# Nanobody swaps at the surface of a short-chain dehydrogenase

The target is a short-chain dehydrogenase from Streptomycetaceae, or possibly one domain of it. Its site combines helices, strands and loops, and is approached by a 126-residue nanobody.

Target sequence: MAGICADEPLTMLVNNAGVAHYMPLAELPADKARELVHVKVVAPTLLTRAAVAGMQERGEGKIVNVAGMIAFSGPADKSVMPRRAVYAGSLAHLVAMSQTLSAELADTGVQVQALCPGVVATEFHSRQGIDMSVVPRMSADDVVTAGLRGLELGEVVCAPGVEDTGLLDAVFRADLAAFGGQSPELASRYRAG

Starting nanobody: QVQLQESGGGLVMTGGSLRLSCAVSGRSIDRLFMAWFRQAPGKEREFVSGMGRSGDITYSADSVKDRFTISRDKTKNTVYLQMNSLKPEDTAVYYCAAALNLRSSSRTEPESFKYWGQGTQVTVSS

Structure prediction before any mutation:
């Protein structure tokens, strides 16, 4: 993948390979678990690594990592969401990597976006045989529109189906507050007595 | 080395209009996220109006969205704020702000912008 960026000025990289497995972890075959991690973690990492140096040198470039709102669904009750631990974790990796890299590339002119759609009609070729025809979903065209408009607006996490942008902003602020509020002292809830 | 210079402020009567200019040097405005902020005495700096990197999308605070219009002239590398139907509550120092990448997830927060002009005073009298 280094060849993608070495000889031609790459202006945009989109990491959007589609794979999903919705099943209990204990029942997920090892090759399907590897597939999820390779497609959603390893490949985007290596492609982004290959692209970013040239983009930084030129002061321009766009990296879009297509994750999904599943990244934020971890504690959702099993009555609402199927079991999806490896899939959700793989998408959460993309979000965290995109946010961290965006901050790393601040002041370079290179944009990094985690595009986080909900259920999208064209993502359904799961090997799990789930009938997605009955699931309400945003069109692929609208997801693309949101991603492109999000880049125009400078969005790092773009959530096309989430009207209240303050929801995720509040989560990310709380994450940073927890990180910055750490102490070398053991929190009192863990002390005897 | 992005540098911003505002101009066009002044005294105007309620109901009047002004156009502010922000001359940008050191980088093309095609490669910047640009916005206007304002700060009234004793108040926090607040978002007024902004534009996406290509200038195709603009957005404004609810309090001004029907009265203020952000625009740009690429050949002069300049961003404008057209202010119509001015009210006494619009009295403030107006700042032009720019960023290569927004530093926070919110494009309307001052902390998202690295580069700032010195400000231009707008005073709206009754």
């Amino acid at each position: 993948m280094a060849g993608i960026c070495a000889d031609e000025p790459l202006t945009m990289l989109v990491n959007n390979a589609g794979v999903a497995h919705y099943m209990p972890l204990a029942e997920l075959p090892a090759d399907k678990a590897r597939e999820l991690v390779h497609v959603k973690v390893v490949a985007p990492t290596l492609l982004t690594r290959a692209a970013v140096a040239g983009m930084q040198e030129r002061g321009e470039g766009k990296i879009v990592n297509v994750a999904g709102m599943i990244a934020f669904s971890g504690p959702a009750d099993k009555s609402v969401m199927p079991r999806r631990a490896v899939y959700a974790g793989s998408l959460a990796h993309l979000v965290a990597m995109s946010q961290t890299l965006s901050a790393e590339l601040a002041d370079t002119g290179v944009q990094v976006q985690a595009l986080c759609p909900g259920v999208v009609a064209t993502e359904f070729h799961s090997r799990q045989g789930i009938d997605m025809s009955v699931v309400p979903r945003m069109s692929a065209d609208d997801v693309v529109t949101a991603g492109l408009r999000g880049l125009e607006l400078g969005e790092v996490v773009c959530a096309p189906g989430v009207e209240d942008t303050g929801l995720l902003d509040a989560v990310f602020r709380a994450d940073l507050a927890a990180f910055g509020g750490q102490s070398p002292e053991l929190a009192s809830r863990y002390r005897a007595g | 080395q992005v540098q911003l210079q505002e101009s066009g402020g002044g005294l105007v009567m309620t109901g009047g209009s002004l156009r502010l200019s922000c001359a940008v040097s050191g980088r093309s405005i095609d490669r910047l996220f640009m916005a206007w902020f304002r700060q009234a005495p004793g108040k926090e700096r607040e978002f007024v109006s902004g534009m996406g990197r290509s200038g195709d999308i603009t957005y404004s605070a609810d309090s001004v969205k029907d009265r203020f219009t952000i625009s740009r002239d690429k050949t002069k590398n300049t961003v404008y704020l057209q202010m119509n139907s001015l009210k006494p509550e619009d009295t403030a120092v107006y700042y032009c702000a720019a960023a290569l990448n927004l530093r926070s997830s919110s494009r309307t927060e001052p902390e998202s912008f690295k580069y700032w002009g010195q400000g231009t005073q707008v005073t709206v009298s009754s």

Numbering is sequential along each chain, without an antibody scheme. Structures and outcomes alike are computed: each verdict rests on a modelled interface, not an assay. Swaps always refer to the nanobody, and each candidate is compared with the current lead, initially the starting design.

## I57D and S105N

I57D with S105N is predicted to impair binding severely. In the lead, CDR2 Ile57 rests against target Arg149, Glu152 and Leu153, while CDR3 Ser105 hydrogen-bonds to target Asp169. The candidate cannot be placed reliably, so its contacts are unknown.

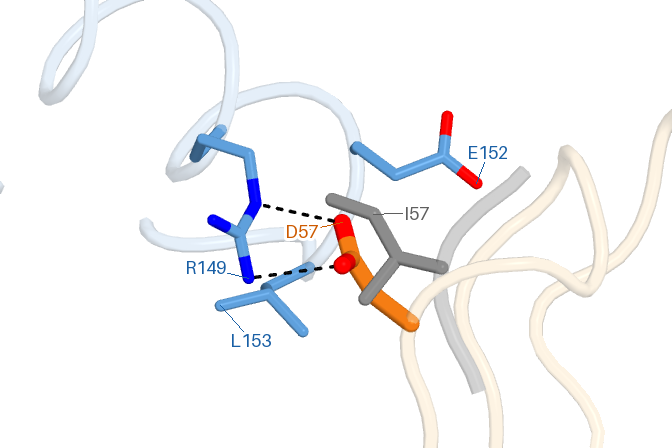
I57D beside target Arg149, Glu152 and Leu153, with the old side chain gray, the new one orange and target residues blue. Dashes in these pictures mark polar contacts in a single prediction; the text follows the consensus of the predictions, so the two can differ.

## G55S and R107A

With G55S and R107A, predicted binding is greatly reduced, and the pose is uncertain. The Gly55 backbone normally bonds to target Glu152. CDR3 Arg107 lies against target Leu153 and pairs with Glu155, roles for which alanine lacks the reach and charge.

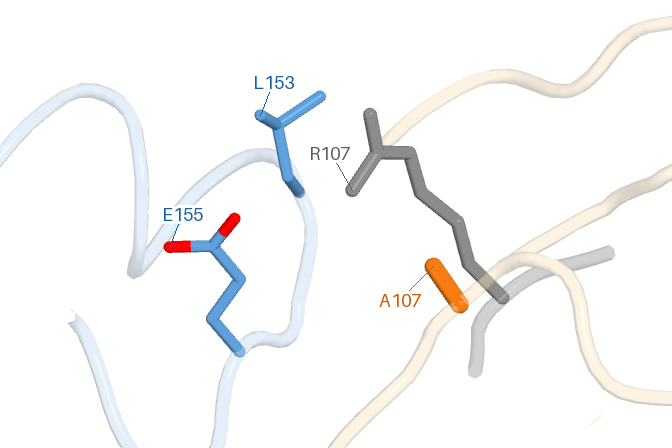
R107A beside target Leu153 and Glu155.

## F33H and R53L

F33H with R53L is inferior by the score. In CDR1, His33 only grazes the target Leu153–Gly154 surface that phenylalanine covered. Leu53 keeps a backbone bond to target Glu152 but loses arginine's links to Glu60, Gly109 and Gln111. Either loss could contribute.

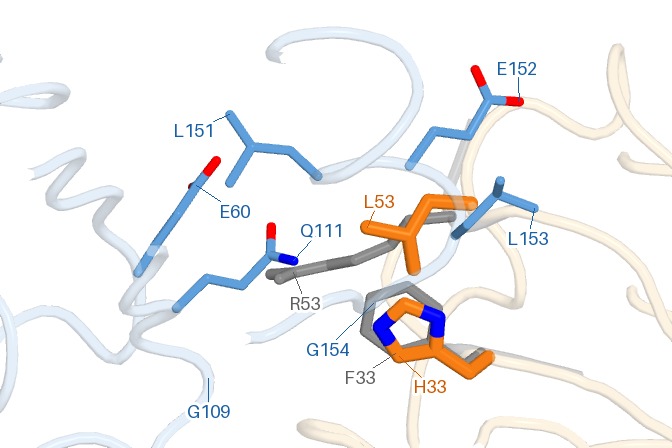
R53L and F33H near target Glu60, Gln111 and Leu151–Gly154.

## I57S and L100F

I57S and L100F are predicted to impair binding sharply, leaving no dependable model of the complex. Serine offers less surface for target Leu153, while phenylalanine adds bulk where CDR3 Leu100 meets target Asp107.

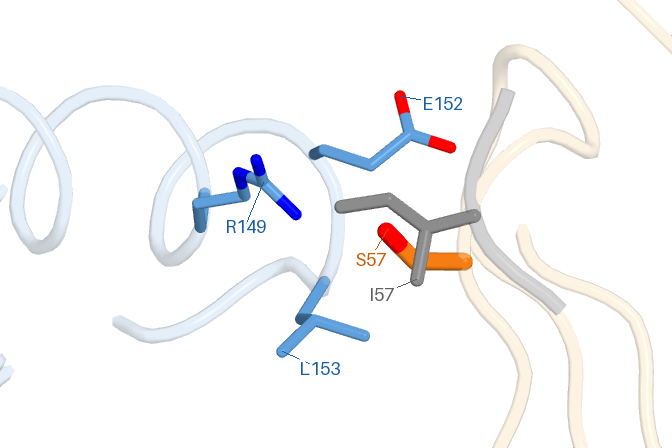
I57S beside target Arg149, Glu152 and Leu153.

## R103S and R107E

Predicted binding falls steeply with R103S and R107E, and no pose is trustworthy. The two arginines formed salt bridges with target Asp107 and Glu155, respectively. Removing one charge and reversing the other plausibly suits this acidic surface poorly.

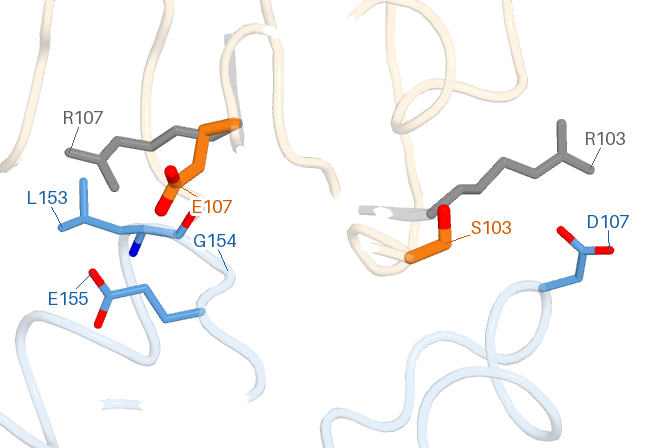
R107E and R103S near target Asp107, Leu153 and Glu155.

## D56S and L102P

The D56S, L102P candidate is inferior by the score. Local contacts change little: residue 56 still brushes target Glu152, and residue 102 still meets target Gly154. Elsewhere, contacts with target Gly59 and Gly109 disappear as others form, perhaps because proline reshapes CDR3.

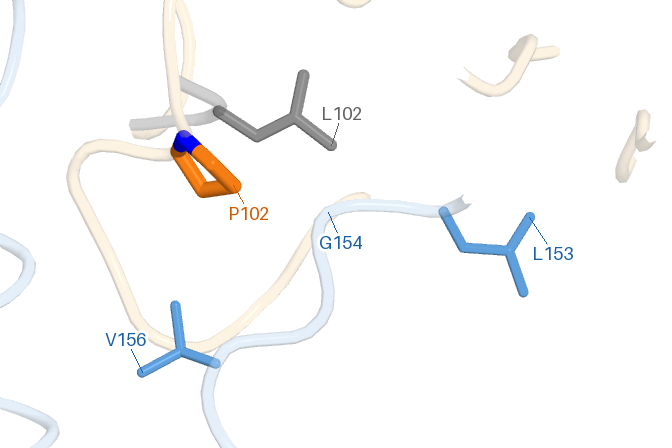
L102P beside target Leu153, Gly154 and Val156.

## G52D, R53Y and L100I

Together, G52D, R53Y and L100I greatly reduce predicted binding, with no reliable placement. Aspartate brings negative charge to a position bordering target Glu152, tyrosine cannot reproduce arginine's salt bridge with target Glu60, and isoleucine alters the shape facing target Asp107.

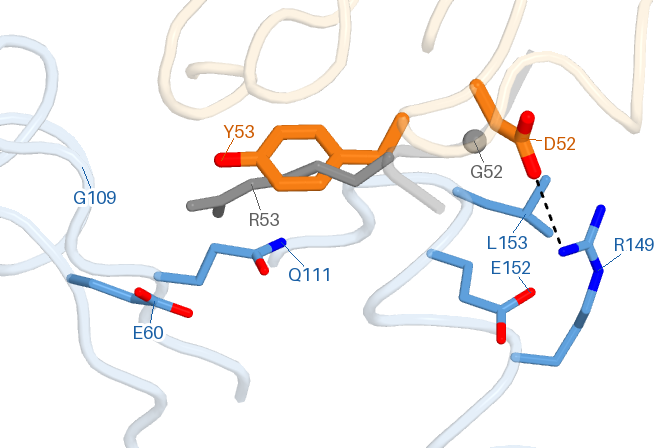
R53Y and G52D near target Glu60, Gln111 and Glu152.

## D56L and S105N

D56L with S105N is predicted to improve binding and becomes the current lead. Asn105 trades serine's bond to target Asp169 for bonds to the backbone of Val156 and Val157, also resting on Val157. Leu56 makes no lasting contact but removes an acid near target Glu152. Both may help, and the result suggests that I57D drove the first candidate's decline.

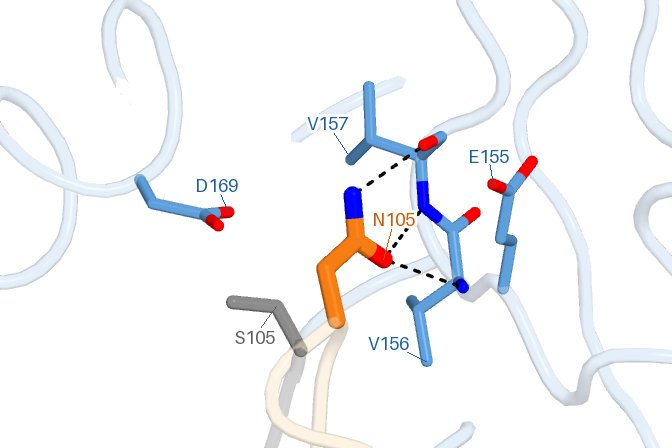
S105N beside target Val156, Val157 and Asp169.

## R31S and R107Y

R31S with R107Y is far inferior by the score, and its position on the target is unresolved. Both swaps remove a salt-bridge partner: CDR1 Arg31 paired with target Glu60, and Arg107 with target Glu155.

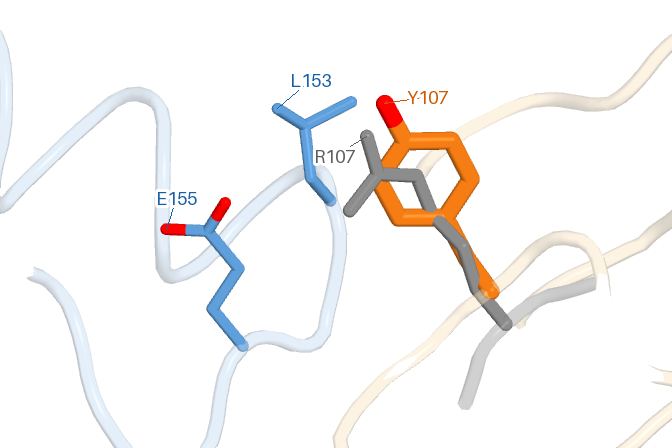
R107Y beside target Leu153 and Glu155.

## N101D and S104K

N101D and S104K bring a large drop in predicted binding and no credible pose. CDR3 Asn101 bonds to the backbone of target Gly109 and Val110, and aspartate lacks its side-chain hydrogen-bond donor. Ser104 has no stable contact in the lead, so lysine's part is unclear.

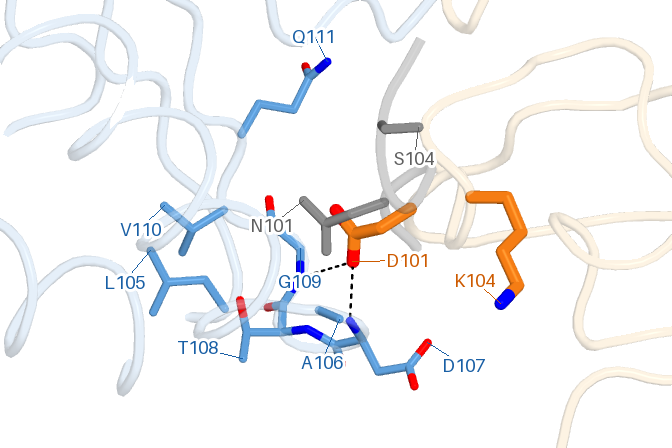
N101D and S104K near target Leu105–Gln111.

## S54D, L102F and S106L

Predicted binding is improved by S54D, L102F and S106L, and all three enter the current lead. Where serine had no lasting contact, Leu106 lies against target Asp169, Phe172 and Arg173. Phe102 stays on target Gly154 and adds a backbone bond to target Ser102.

Asp54 gives up serine's hydrogen bonds and sits near the like charge of target Glu152, while the nanobody's Arg53 switches its salt bridge from Glu60 to Glu152. The added hydrophobic packing may outweigh the repulsion, though no swap is isolated.

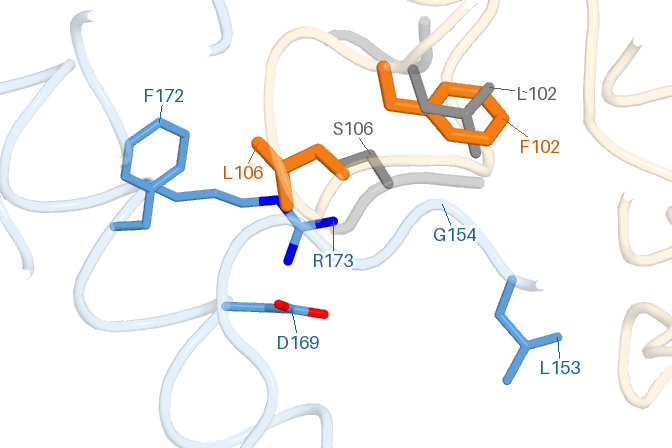
L102F and S106L near target Gly154, Asp169, Phe172 and Arg173.

## D54E and E109D

D54E with E109D leaves predicted binding essentially unchanged, and the lead stands. The shorter Asp109 loses a salt bridge to target Arg173, and Arg53 loses its own to target Glu152. New backbone bonds from nanobody residues 54–56 to Glu152 may compensate.

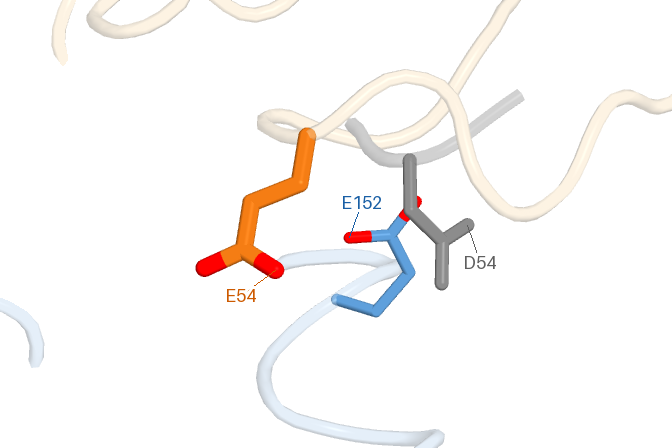
D54E beside target Glu152.

## R53F, I57Y and N101T

R53F, I57Y and N101T are predicted to impair binding. Phe53 lies against target Lys62, Leu151 and Glu152, but lacks arginine's salt bridge and side-chain hydrogen bonds. Tyr57 widens contact to target Arg149 and Glu152, and Thr101 bonds to the target Ala106 backbone. These gains apparently do not offset the losses.

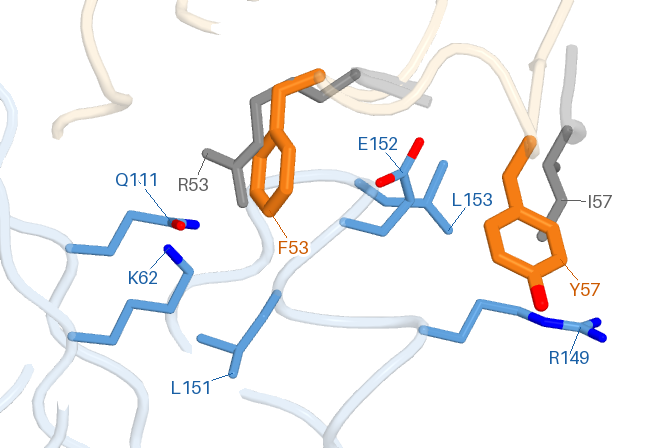
R53F and I57Y near target Lys62, Arg149 and Leu151–Leu153.

## N101M and F102L

N101M with F102L scores far below the current lead. Met101 touches more of the target, adding Gly109 and Val110, but has no amide for hydrogen bonding. Leu102 loses the backbone bond to target Ser102, and Asn105 loses its bond to target Val156, suggesting a shifted CDR3.

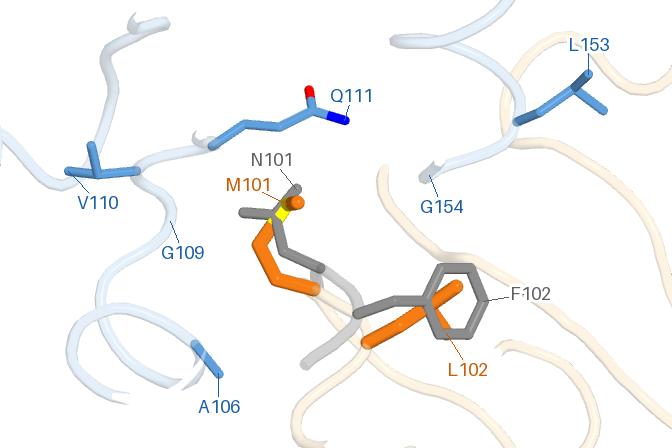
N101M and F102L near target Ala106, Gly109–Gln111 and Gly154.

## R31K and I57E

R31K with I57E is superior by the score and becomes the current lead. Lys31 preserves the salt bridge to target Glu60. Glu57 keeps contact with target Leu153 and adds a salt bridge to Arg149, the likelier source of the gain. Its extra methylene may allow both contacts where the earlier aspartate could fall short.

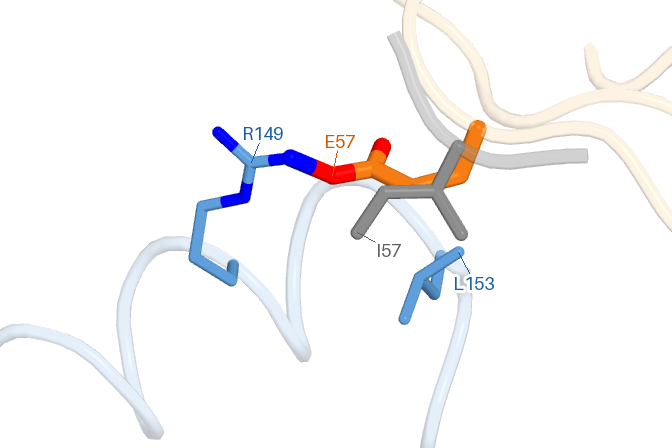
I57E beside target Arg149 and Leu153.

## D54E and K114Q

Predicted binding is reduced by D54E and K114Q. Glu54 rearranges the contacts around target Glu152 much as before, while neutral Gln114 loses lysine's salt bridge and packing with target Asp107. Since the earlier D54E candidate matched its lead, K114Q is the more probable cause.

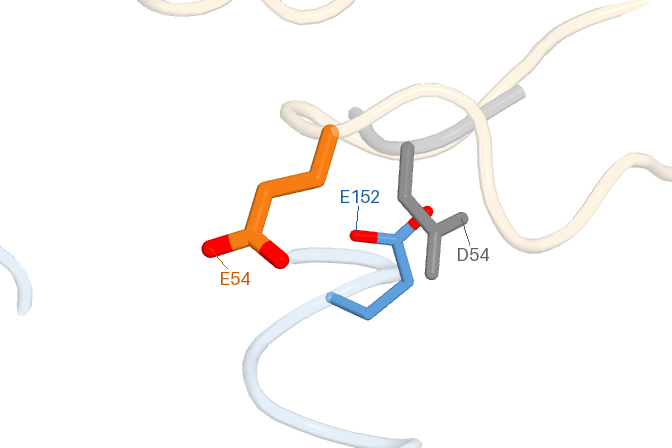
D54E beside target Glu152.

## N101T and N105F

N101T with N105F is predicted to impair binding heavily. Thr101 exchanges backbone partners, target Ala106 and Val110, for Asp107. Phe105 reaches target Gln99, Val156, Phe172 and Leu176 but forfeits the bonds to Val156 and Val157. Broader packing seems a poor substitute for the two amides.

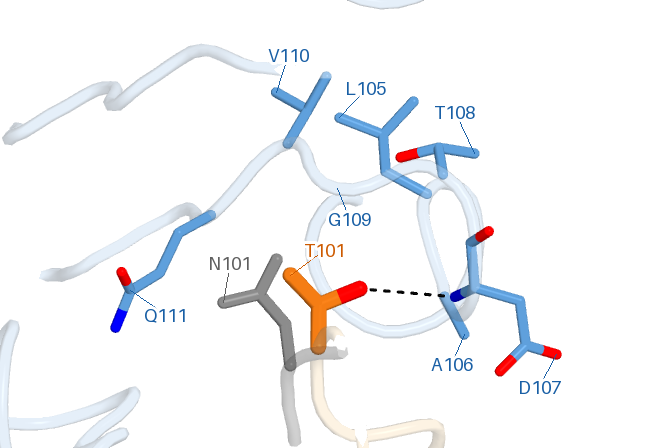
N101T beside target Leu105–Gln111.

## N105S and L106G

N105S and L106G are far inferior by the score. Ser105 loses the bonds to target Val156 and Val157, and Gly106 leaves target Asp169, Phe172 and Arg173 without leucine's packing. The drop supports a role for this pair without separating the two.

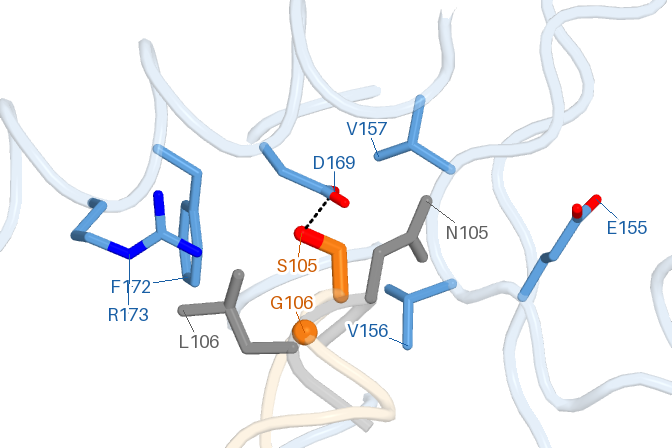
N105S and L106G near target Val156, Val157, Asp169, Phe172 and Arg173.

## The final design

The best design overall is the R31K, I57E candidate, which also carries S54D, D56L, L102F, S105N and S106L. Its interface is modelled with confidence, and its predicted binding far exceeds that of the start.

Final nanobody: QVQLQESGGGLVMTGGSLRLSCAVSGRSIDKLFMAWFRQAPGKEREFVSGMGRDGLETYSADSVKDRFTISRDKTKNTVYLQMNSLKPEDTAVYYCAAALNFRSNLRTEPESFKYWGQGTQVTVSS

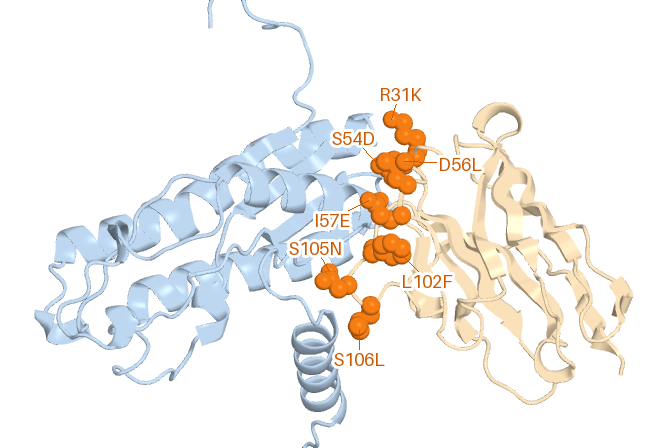
The final complex, with the target pale blue, the nanobody pale orange and side chains that differ from the start as orange spheres.

## What the target asks of a binder

Because swaps come in groups, preferences at single positions are inferences. The predictions favor positive side chains facing the target's acids: lysine or arginine at 31 for Glu60, Arg53 for Glu152 and Lys114 for Asp107. They also favor a long acid at 57, pairing with target Arg149 while lying against Leu153.

In CDR3, they favor asparagines at 101 and 105, bonding to the target backbone at Val110 and Val156–Val157. Hydrophobic contact comes from Phe33 and Phe102 around target Gly154, and from Leu106 against target Phe172 and its neighbors. Position 54 appears to accept either acid.

The predictions argue against replacing Arg53, Arg107 or either asparagine, putting short polar residues at 57, or stripping the side chain from 106. Added bulk does not appear to repay the loss of well-placed polar contacts at this site.